# Binder side chains against a DUF507 protein

The target was a DUF507-containing protein from Nitrospirota, possibly a single domain of it.

Target sequence: MRVPKSWLPIIAKKIVSRIVSGGLVESKVPINELFRQTEALLYDELTVEDRLADEVRQILKSFDGEIERKRLDYKALFDMTKRRLIKERNIVI

Starting minibinder: QSARRRFRINKRKIKREIYSVLKNPPELAEEIMKLEGEDEEELEELIEAAKSFPLSEEKAERITKKLLKLIVRGSVGAEEEEEEEEEEEQ

Predicted complex (target, then binder):
């Protein structure tokens, strides 16, 4: 994750406070609920690359035998596969 | 109380506020440490760590747009501004 995990609740609280307490919107939901939703959204967006890396590892795991037998470069395959998925899915890292 | 006639949502200003926070994590770290009155070395470590994780403009804008939708959806009277104007013709 590209931002320290302990910062997420702090960032979320600052955003919500500026918007709601600053009078830019009038919230229909409790402010704590908006805070939790904001933090969850930040977490999801900031873990996309980590989750993609896990998926790439899972894909390559099904080829472990061939990779070992042919002495393929795992890091090169990982980087190529990850880059291909980023392009195909229009992922923003 | 039930009629919120002054709910003029300035989406541009909301986006600007969200984006500003996302692009300035070092400022946030400084604010937190000053409130707690803690070790100067700990503050410097937080600032240095924040400089190592800059969000790209594209990522910050993506998060900002999603947060804008989330906040606006949970607020009073927001959705009527962009009704389906894109449905031009019949």
């Amino acid at each position: 994750m590209r931002v320290p995990k302990s910062w997420l609740p702090i960032i979320a609280k600052k955003i919500v406070s500026r918007i709601v307490s600053g009078g830019l919107v009038e919230s229909k939901v409790p402010i704590n609920e908006l805070f939790r939703q904001t933090e969850a959204l930040l977490y999801d967006e900031l873990t996309v690359e980590d989750r993609l890396a896990d998926e790439v590892r899972q894909i390559l795991k099904s080829f472990d035998g061939e990779i070992e037998r042919k002495r393929l470069d795992y890091k090169a395959l990982f980087d190529m596969t990850k880059r291909r998925l980023i392009k195909e899915r229009n992922i923003v890292i | 109380q039930s009629a919120r006639r002054r709910f003029r949502i300035n989406k541009r200003k909301i986006k600007r506020e969200i984006y500003s926070v996302l692009k300035n994590p070092p400022e946030l770290a400084e604010e937190i440490m000053k409130l707690e009155g803690e070790d100067e070395e700990e503050l410097e470590e937080l600032i240095e760590a924040a400089k190592s994780f800059p969000l790209s403009e594209e990522k910050a804008e993506r998060i900002t747009k999603k947060l804008l939708k989330l906040i606006v959806r949970g607020s009073v009277g927001a959705e009527e501004e962009e009704e389906e104007e894109e449905e031009e013709e019949q």

All structures and binding effects described here came from computer prediction, not from experiments.

## 1. I14L, P25I, A29L and K59N

In the binder's first helix, Ile14 touched target Ile19, Leu24 and Val25, while Pro25 and Ala29 had no steady partners. In its third helix, Lys59 formed a salt bridge with target Glu45 and touched Val92 and Ile93.

Predicted binding was unchanged, so the starting design remained the template, the best design so far. Leu14 kept the same partners, Ile25 reached target Met1 and Ile11, and Leu29 reached Trp7. Asn59 held only target Ile93, so gains and losses may have cancelled.

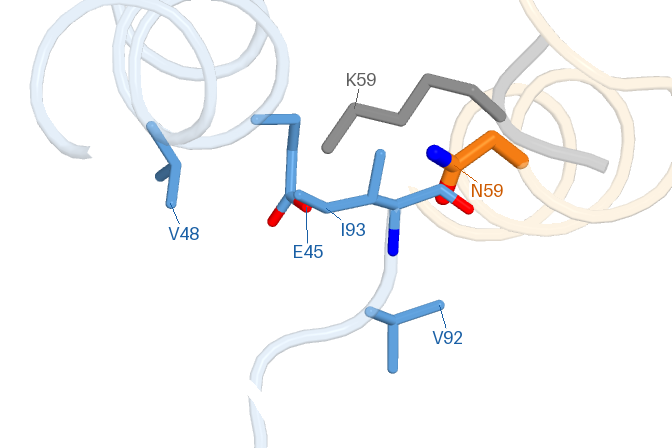
K59N near target Glu45, Val92 and Ile93, with the old side chain gray, the new one orange and target residues blue. These views use one predicted model apiece and draw its polar contacts as dashes; a bond that most other predictions lack is treated as absent in the text.

## 2. V21T, F53R and G74L

Binder Val21 lay against target Lys14, Ile15 and Arg18, and Phe53, in the second helix, against Val3. Gly74, ending the third helix, made a backbone hydrogen bond with target Lys28.

The variant was predicted to bind about as well as the template, which stayed. Thr21 hydrogen-bonded to target Arg18, and Leu74 added packing on Val29, Leu34 and Gln37. Arg53 sat near target Arg2, where repulsion may have offset those additions.

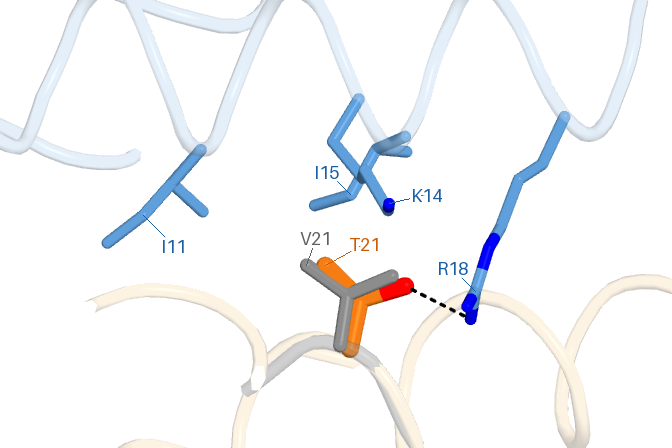
V21T beside target Lys14, Ile15 and Arg18.

## 3. K13E, I14R and L28I

Along the binder's first helix, Lys13 touched target Leu24, Ile14 covered Ile19, Leu24 and Val25, and Leu28 met Ile11.

This was a poorer predicted binder and was discarded. Glu13 and Ile28 kept their predecessors' partners, and Arg14 hydrogen-bonded to the target's Leu24 backbone. Placing arginine's charge on a hydrophobic patch was a plausible cost, though it was not tested alone.

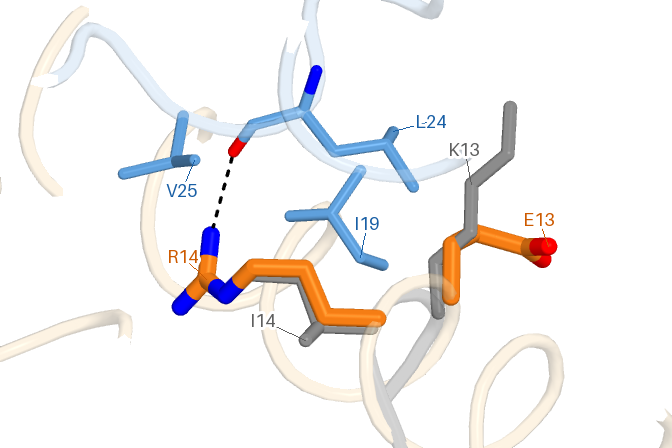
I14R and K13E near target Ile19, Leu24 and Val25.

## 4. S20A, L46V and L70H

Binder Ser20 grazed target Arg18, Leu46 rested on Trp7, and Leu70, in the third helix, touched Gln37 and Leu41.

The mutations were predicted to be harmless but brought no gain, and the template stood. Ala20 and Val46 kept the old contacts. His70 lost target Leu41 but hydrogen-bonded to Gln37, perhaps an even trade.

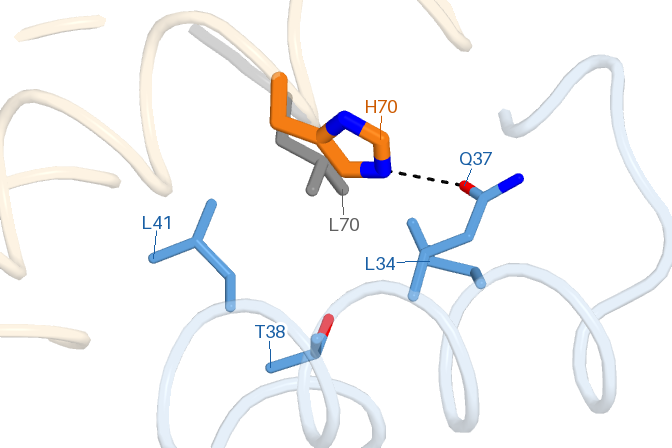
L70H near target Gln37 and Leu41.

## 5. L28K and A29Q

Binder Leu28 touched target Ile11, while neighboring Ala29 had no stable contact.

The pair was computed to be neutral and was not kept. Neither new side chain engaged the target, suggesting that Leu28's contact mattered little in this template.

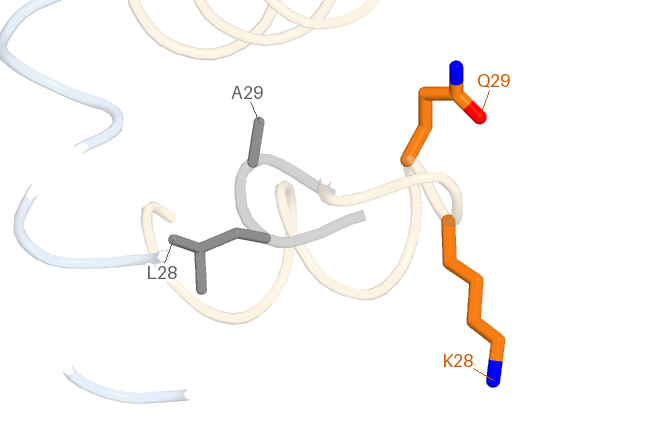
L28K and A29Q, with the old binder laid onto the new pose and no target residue close enough to draw.

## 6. I32V and F53R

Binder Ile32, in the first helix, met target Ile10, and Phe53 met Val3.

Predicted binding held level, leaving the template in place. Val32 still reached target Ile10, and Arg53 lay against Arg2. Any repulsion between the arginines was apparently tolerable.

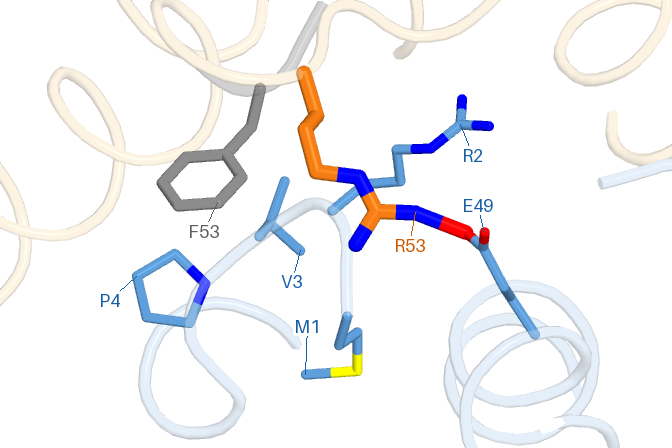
F53R near target Arg2 and Val3.

## 7. I14V, R62H, G74L and A78L

Binder Ile14 covered target Ile19, Leu24 and Val25, and Arg62, in the third helix, paired with Glu45 and touched Val92. Gly74 offered only its backbone bond, and Ala78, in a loop, had no steady partner.

This variant was a better predicted binder and became the template. Val14 retained only target Leu24, and His62 replaced the salt bridge with a hydrogen bond. Leu74 packed on target Val29, Leu34 and Gln37, and Leu78 on Gly23 through Glu26. The added nonpolar coverage probably helped, although Leu74 had made the same contacts in variant 2 without a net gain.

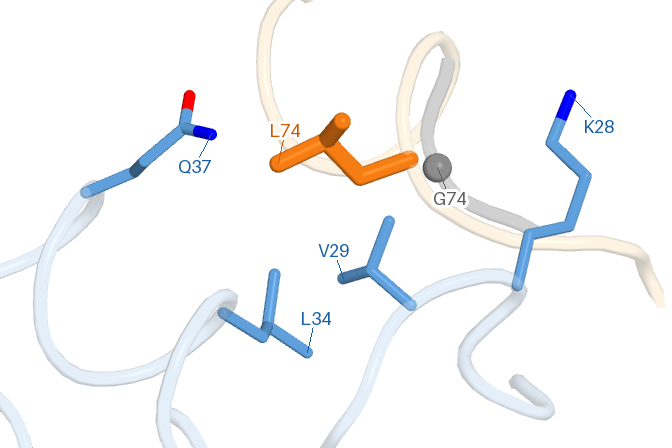
G74L among target Lys28, Val29, Leu34 and Gln37.

## 8. I9T, A50L and K59A

Binder Ile9, in a loop, touched target Val25, and Ala50 touched Trp7. Lys59 bridged to target Glu45 and hydrogen-bonded to the backbones of Glu45 and Val92.

The set was predicted to diminish binding and was dropped. Thr9 and Leu50 had no steady contacts, and Ala59 only brushed target Val92 and Ile93. Losses at three sites likely added up.

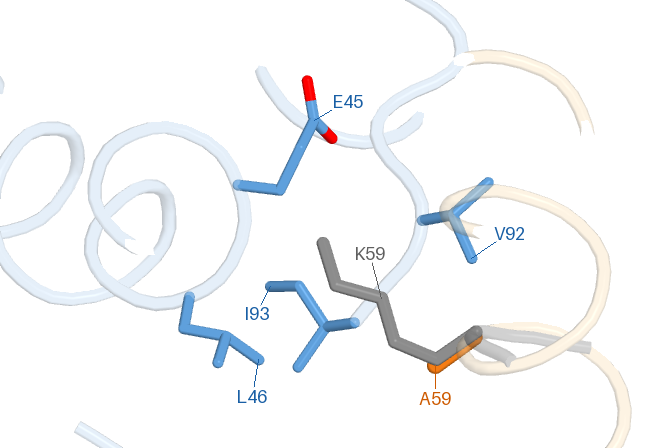
K59A near target Glu45, Val92 and Ile93.

## 9. I18K, E27Y, F53W and H62F

In the binder's first helix, Ile18 met target Ile15, and Glu27 paired with Lys14 and Arg18. Phe53 grazed target Arg2, and His62 hydrogen-bonded to Glu45.

The variant was predicted to bind far worse, so the template stayed. Trp53 gained packing on target Val3, Trp7 and Ile11, but Tyr27 lost both salt bridges and Phe62 the hydrogen bond. Lys18 put a charge against target Ile15 and Ile19. These polar mismatches probably outweighed the extra packing.

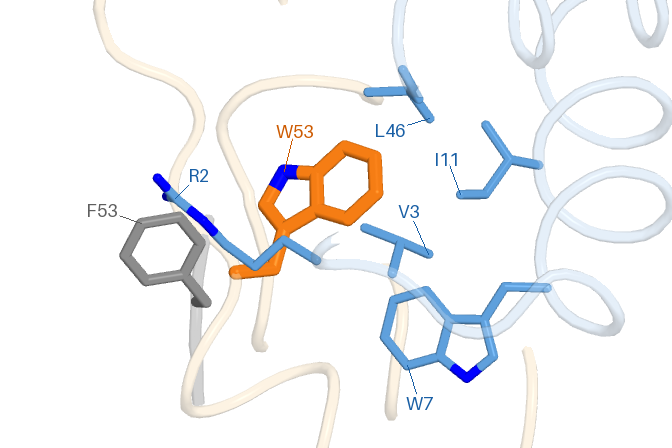
F53W near target Val3, Trp7 and Ile11.

## 10. P25I and A29M

In the binder's first helix, Pro25 only skimmed target Trp7, and Ala29 had no lasting contact.

The pair was predicted to boost binding and was carried forward. Ile25 packed on target Met1, Trp7 and Ile11, and Met29 on Trp7 and Ile10. Larger nonpolar side chains likely covered this hydrophobic face better, and replacing proline may have steadied the helix. P25I had brought no net gain in variant 1, so its partners seemed to matter.

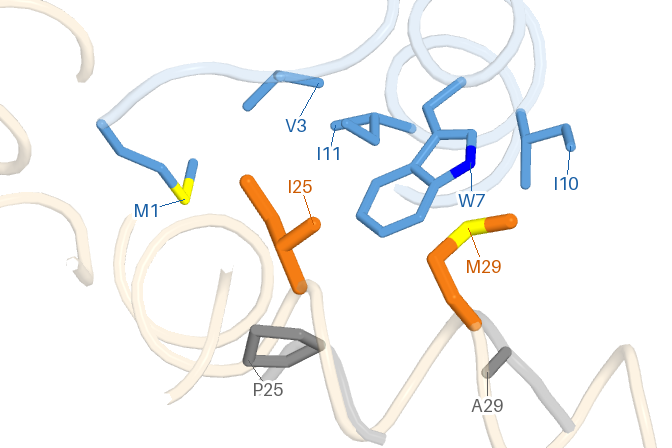
P25I and A29M against target Met1, Trp7, Ile10 and Ile11.

## 11. E17L, I47K, L55F and K59R

Binder Glu17 formed a salt bridge with target Arg18, Ile47 touched Trp7, and loop residue Leu55 touched Met1. Lys59 paired with target Glu45.

The combination was computed to be unfavorable and was set aside. Phe55 found target Val3 and Leu46, but Lys47 left Trp7, and neither Leu17 nor Arg59 made a salt bridge. Losing both charge pairs may explain the decline.

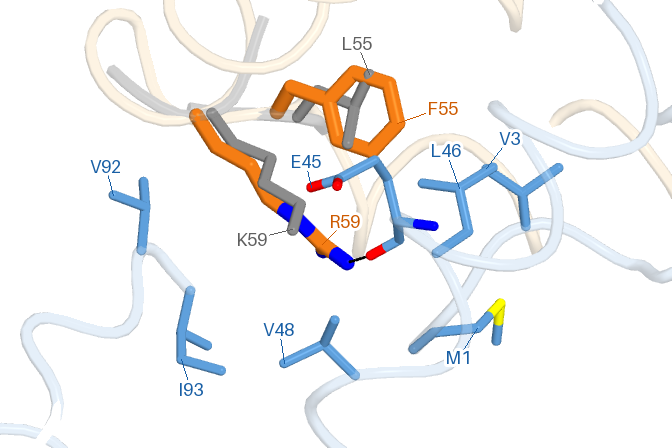
K59R and L55F near target Val3, Glu45, Leu46 and Ile93.

## 12. M29Y and I63Y

Binder Met29 lay on target Trp7 and Ile10, and Ile63, in the third helix, on Glu45 and Leu46.

This was a much poorer predicted binder, and the template stood. Tyr29 kept only target Trp7, while Tyr63 kept both partners. Such modest contact changes hardly explained the drop, though the rigid rings may have fitted badly.

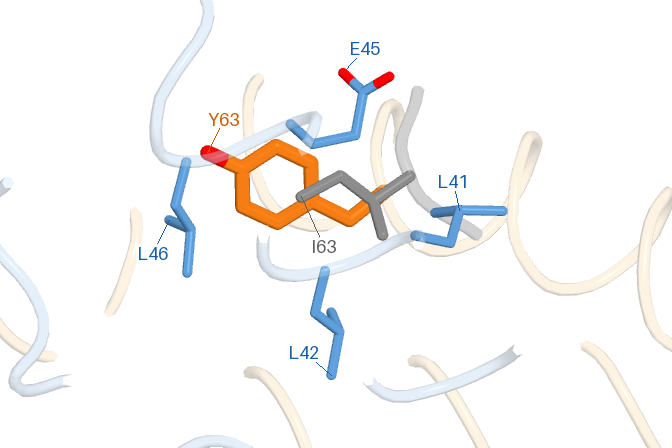
I63Y near target Glu45 and Leu46.

## 13. I25L and I47P

Binder Ile25 spanned target Met1, Trp7 and Ile11, and Ile47, in the second helix, touched Trp7.

The mutations were predicted to be harmful and were not kept. Leu25 reached only target Ile11, and Pro47 had no steady partner. Thinner coverage of target Trp7, or a helix disturbed by proline, could have been responsible.

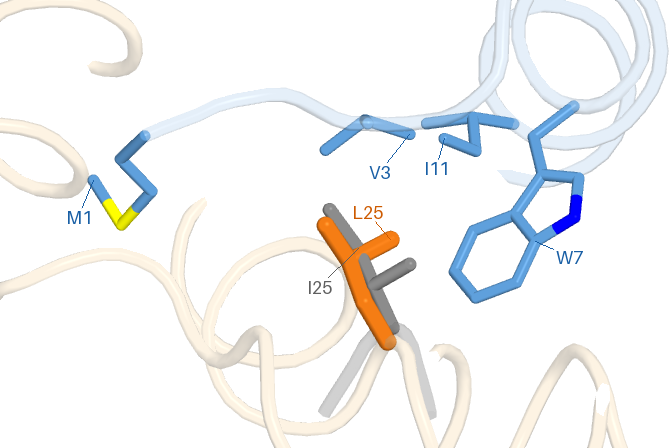
I25L near target Met1, Trp7 and Ile11.

## 14. V21E, I25V and K59L

Binder Val21 rested on target Lys14, Ile15 and Arg18, Ile25 on Met1, Trp7 and Ile11, and Lys59 on Glu45, Val92 and Ile93.

The variant was predicted to bind worse and was discarded. Glu21 gained a salt bridge to target Arg18 but placed a charge against Ile15. Val25 lost target Met1, and Leu59 lost Glu45 and the backbone hydrogen bonds. Any of these might have contributed.

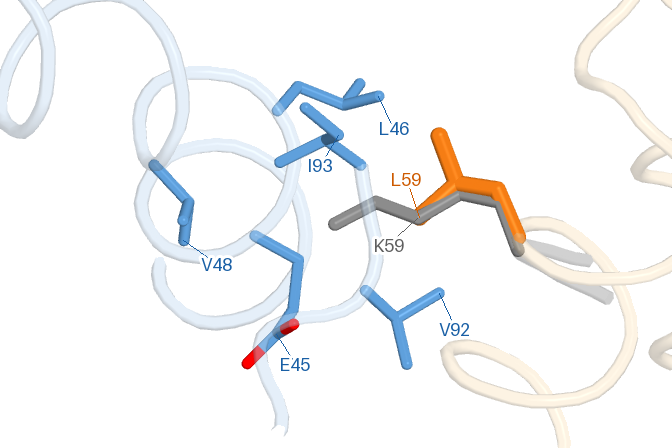
K59L near target Glu45, Val92 and Ile93.

## 15. I32V, P54A and L67M

Binder Ile32 grazed target Ile10, and loop residue Pro54 grazed Met1. Leu67, in the third helix, packed on target Thr38 and Leu41.

The set was computed to be favorable and gave the next template. Val32 met target Trp7, and Ala54 had no steady contact. Met67 kept the old partners and added target Ile15 and Leu42. Its flexible side chain plausibly filled the space between two target helices, though its share was not isolated.

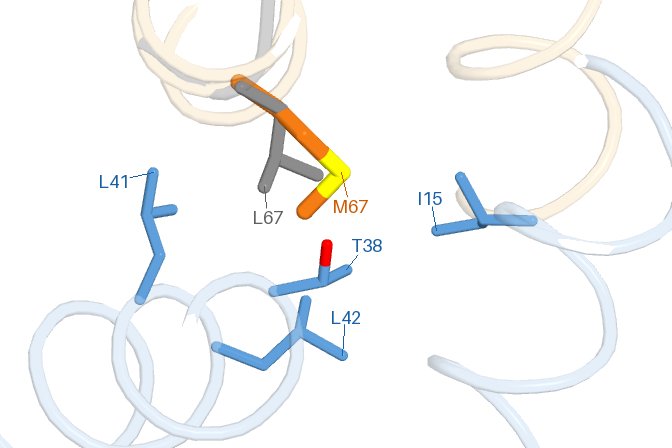
L67M among target Ile15, Thr38, Leu41 and Leu42.

## 16. E17H, S20P and M33V

In the binder's first helix, Glu17 made a salt bridge and Ser20 a hydrogen bond with target Arg18, while Met33 touched Trp7.

These mutations were predicted to diminish binding, so the template remained. His17 still touched target Arg18 but lacked the salt bridge, and Pro20 and Val33 lost their contacts. Weaker polar pairing and a proline within the helix were likely costs.

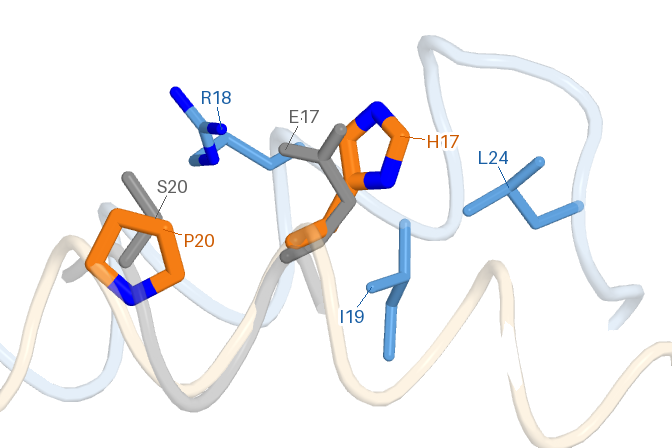
E17H and S20P near target Arg18 and Leu24.

## 17. M29L and D39S

Binder Met29 packed on target Trp7, while loop residue Asp39 had no steady target contact.

The result was a poorer predicted binder and was dropped. Leu29 touched target Trp7 and Ile10, and Ser39 remained unengaged. Binder Val32 and Met33 lost Trp7 while Ala50 and Phe53 gained it, so the contacts offered no clear explanation.

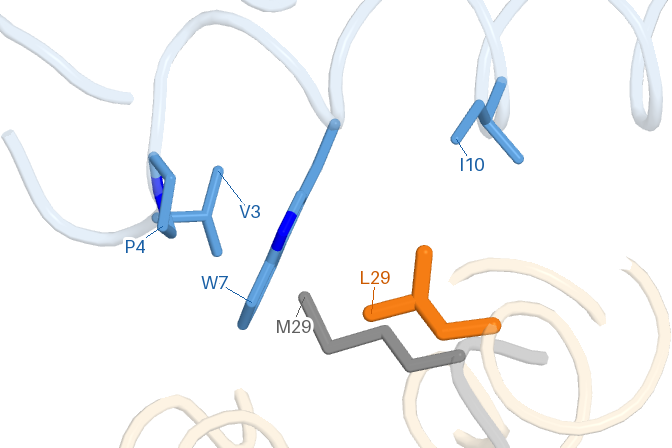
M29L near target Trp7 and Ile10.

## What the target wants

Variant 15 was the best design, predicted to bind far better than the start, with a confidently modelled interface. It carried I14V, P25I, A29M, I32V, P54A, R62H, L67M, G74L and A78L.

Final sequence: QSARRRFRINKRKVKREIYSVLKNIPELMEEVMKLEGEDEEELEELIEAAKSFALSEEKAEHITKKMLKLIVRLSVGLEEEEEEEEEEEQ

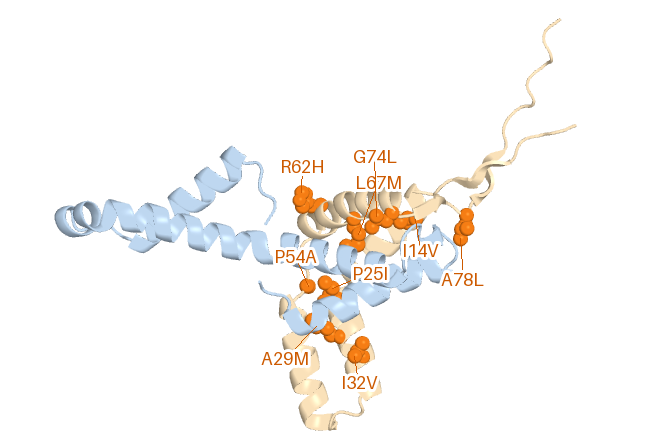
The whole final complex, with the target pale blue, the binder pale orange and side chains differing from the start as orange spheres.

The predictions favored broad nonpolar coverage, although mutations always came in groups, leaving individual credit uncertain. Binder Ile25, Met29, Val32 and Met33 covered target Trp7 and Ile11, and flexible Met67 reached Ile15, Thr38, Leu41 and Leu42. Binder Leu74 and Leu78 flanked the target's short strand, with backbone hydrogen bonds from positions 74 and 76 to target Lys28 and Glu26.

Around this packing, the predictions favored complementary polar groups: binder Glu17 and Ser20 facing target Arg18, and Lys59, His62 and Lys66 facing Glu45. At position 59, only asparagine replaced lysine without a net predicted loss.

The predictions argued against charges at binder positions 14, 18 and 21, prolines at helical positions 20 and 47, and the combinations that put tyrosine at 29 and 63, or tyrosine at 27 and phenylalanine at 62.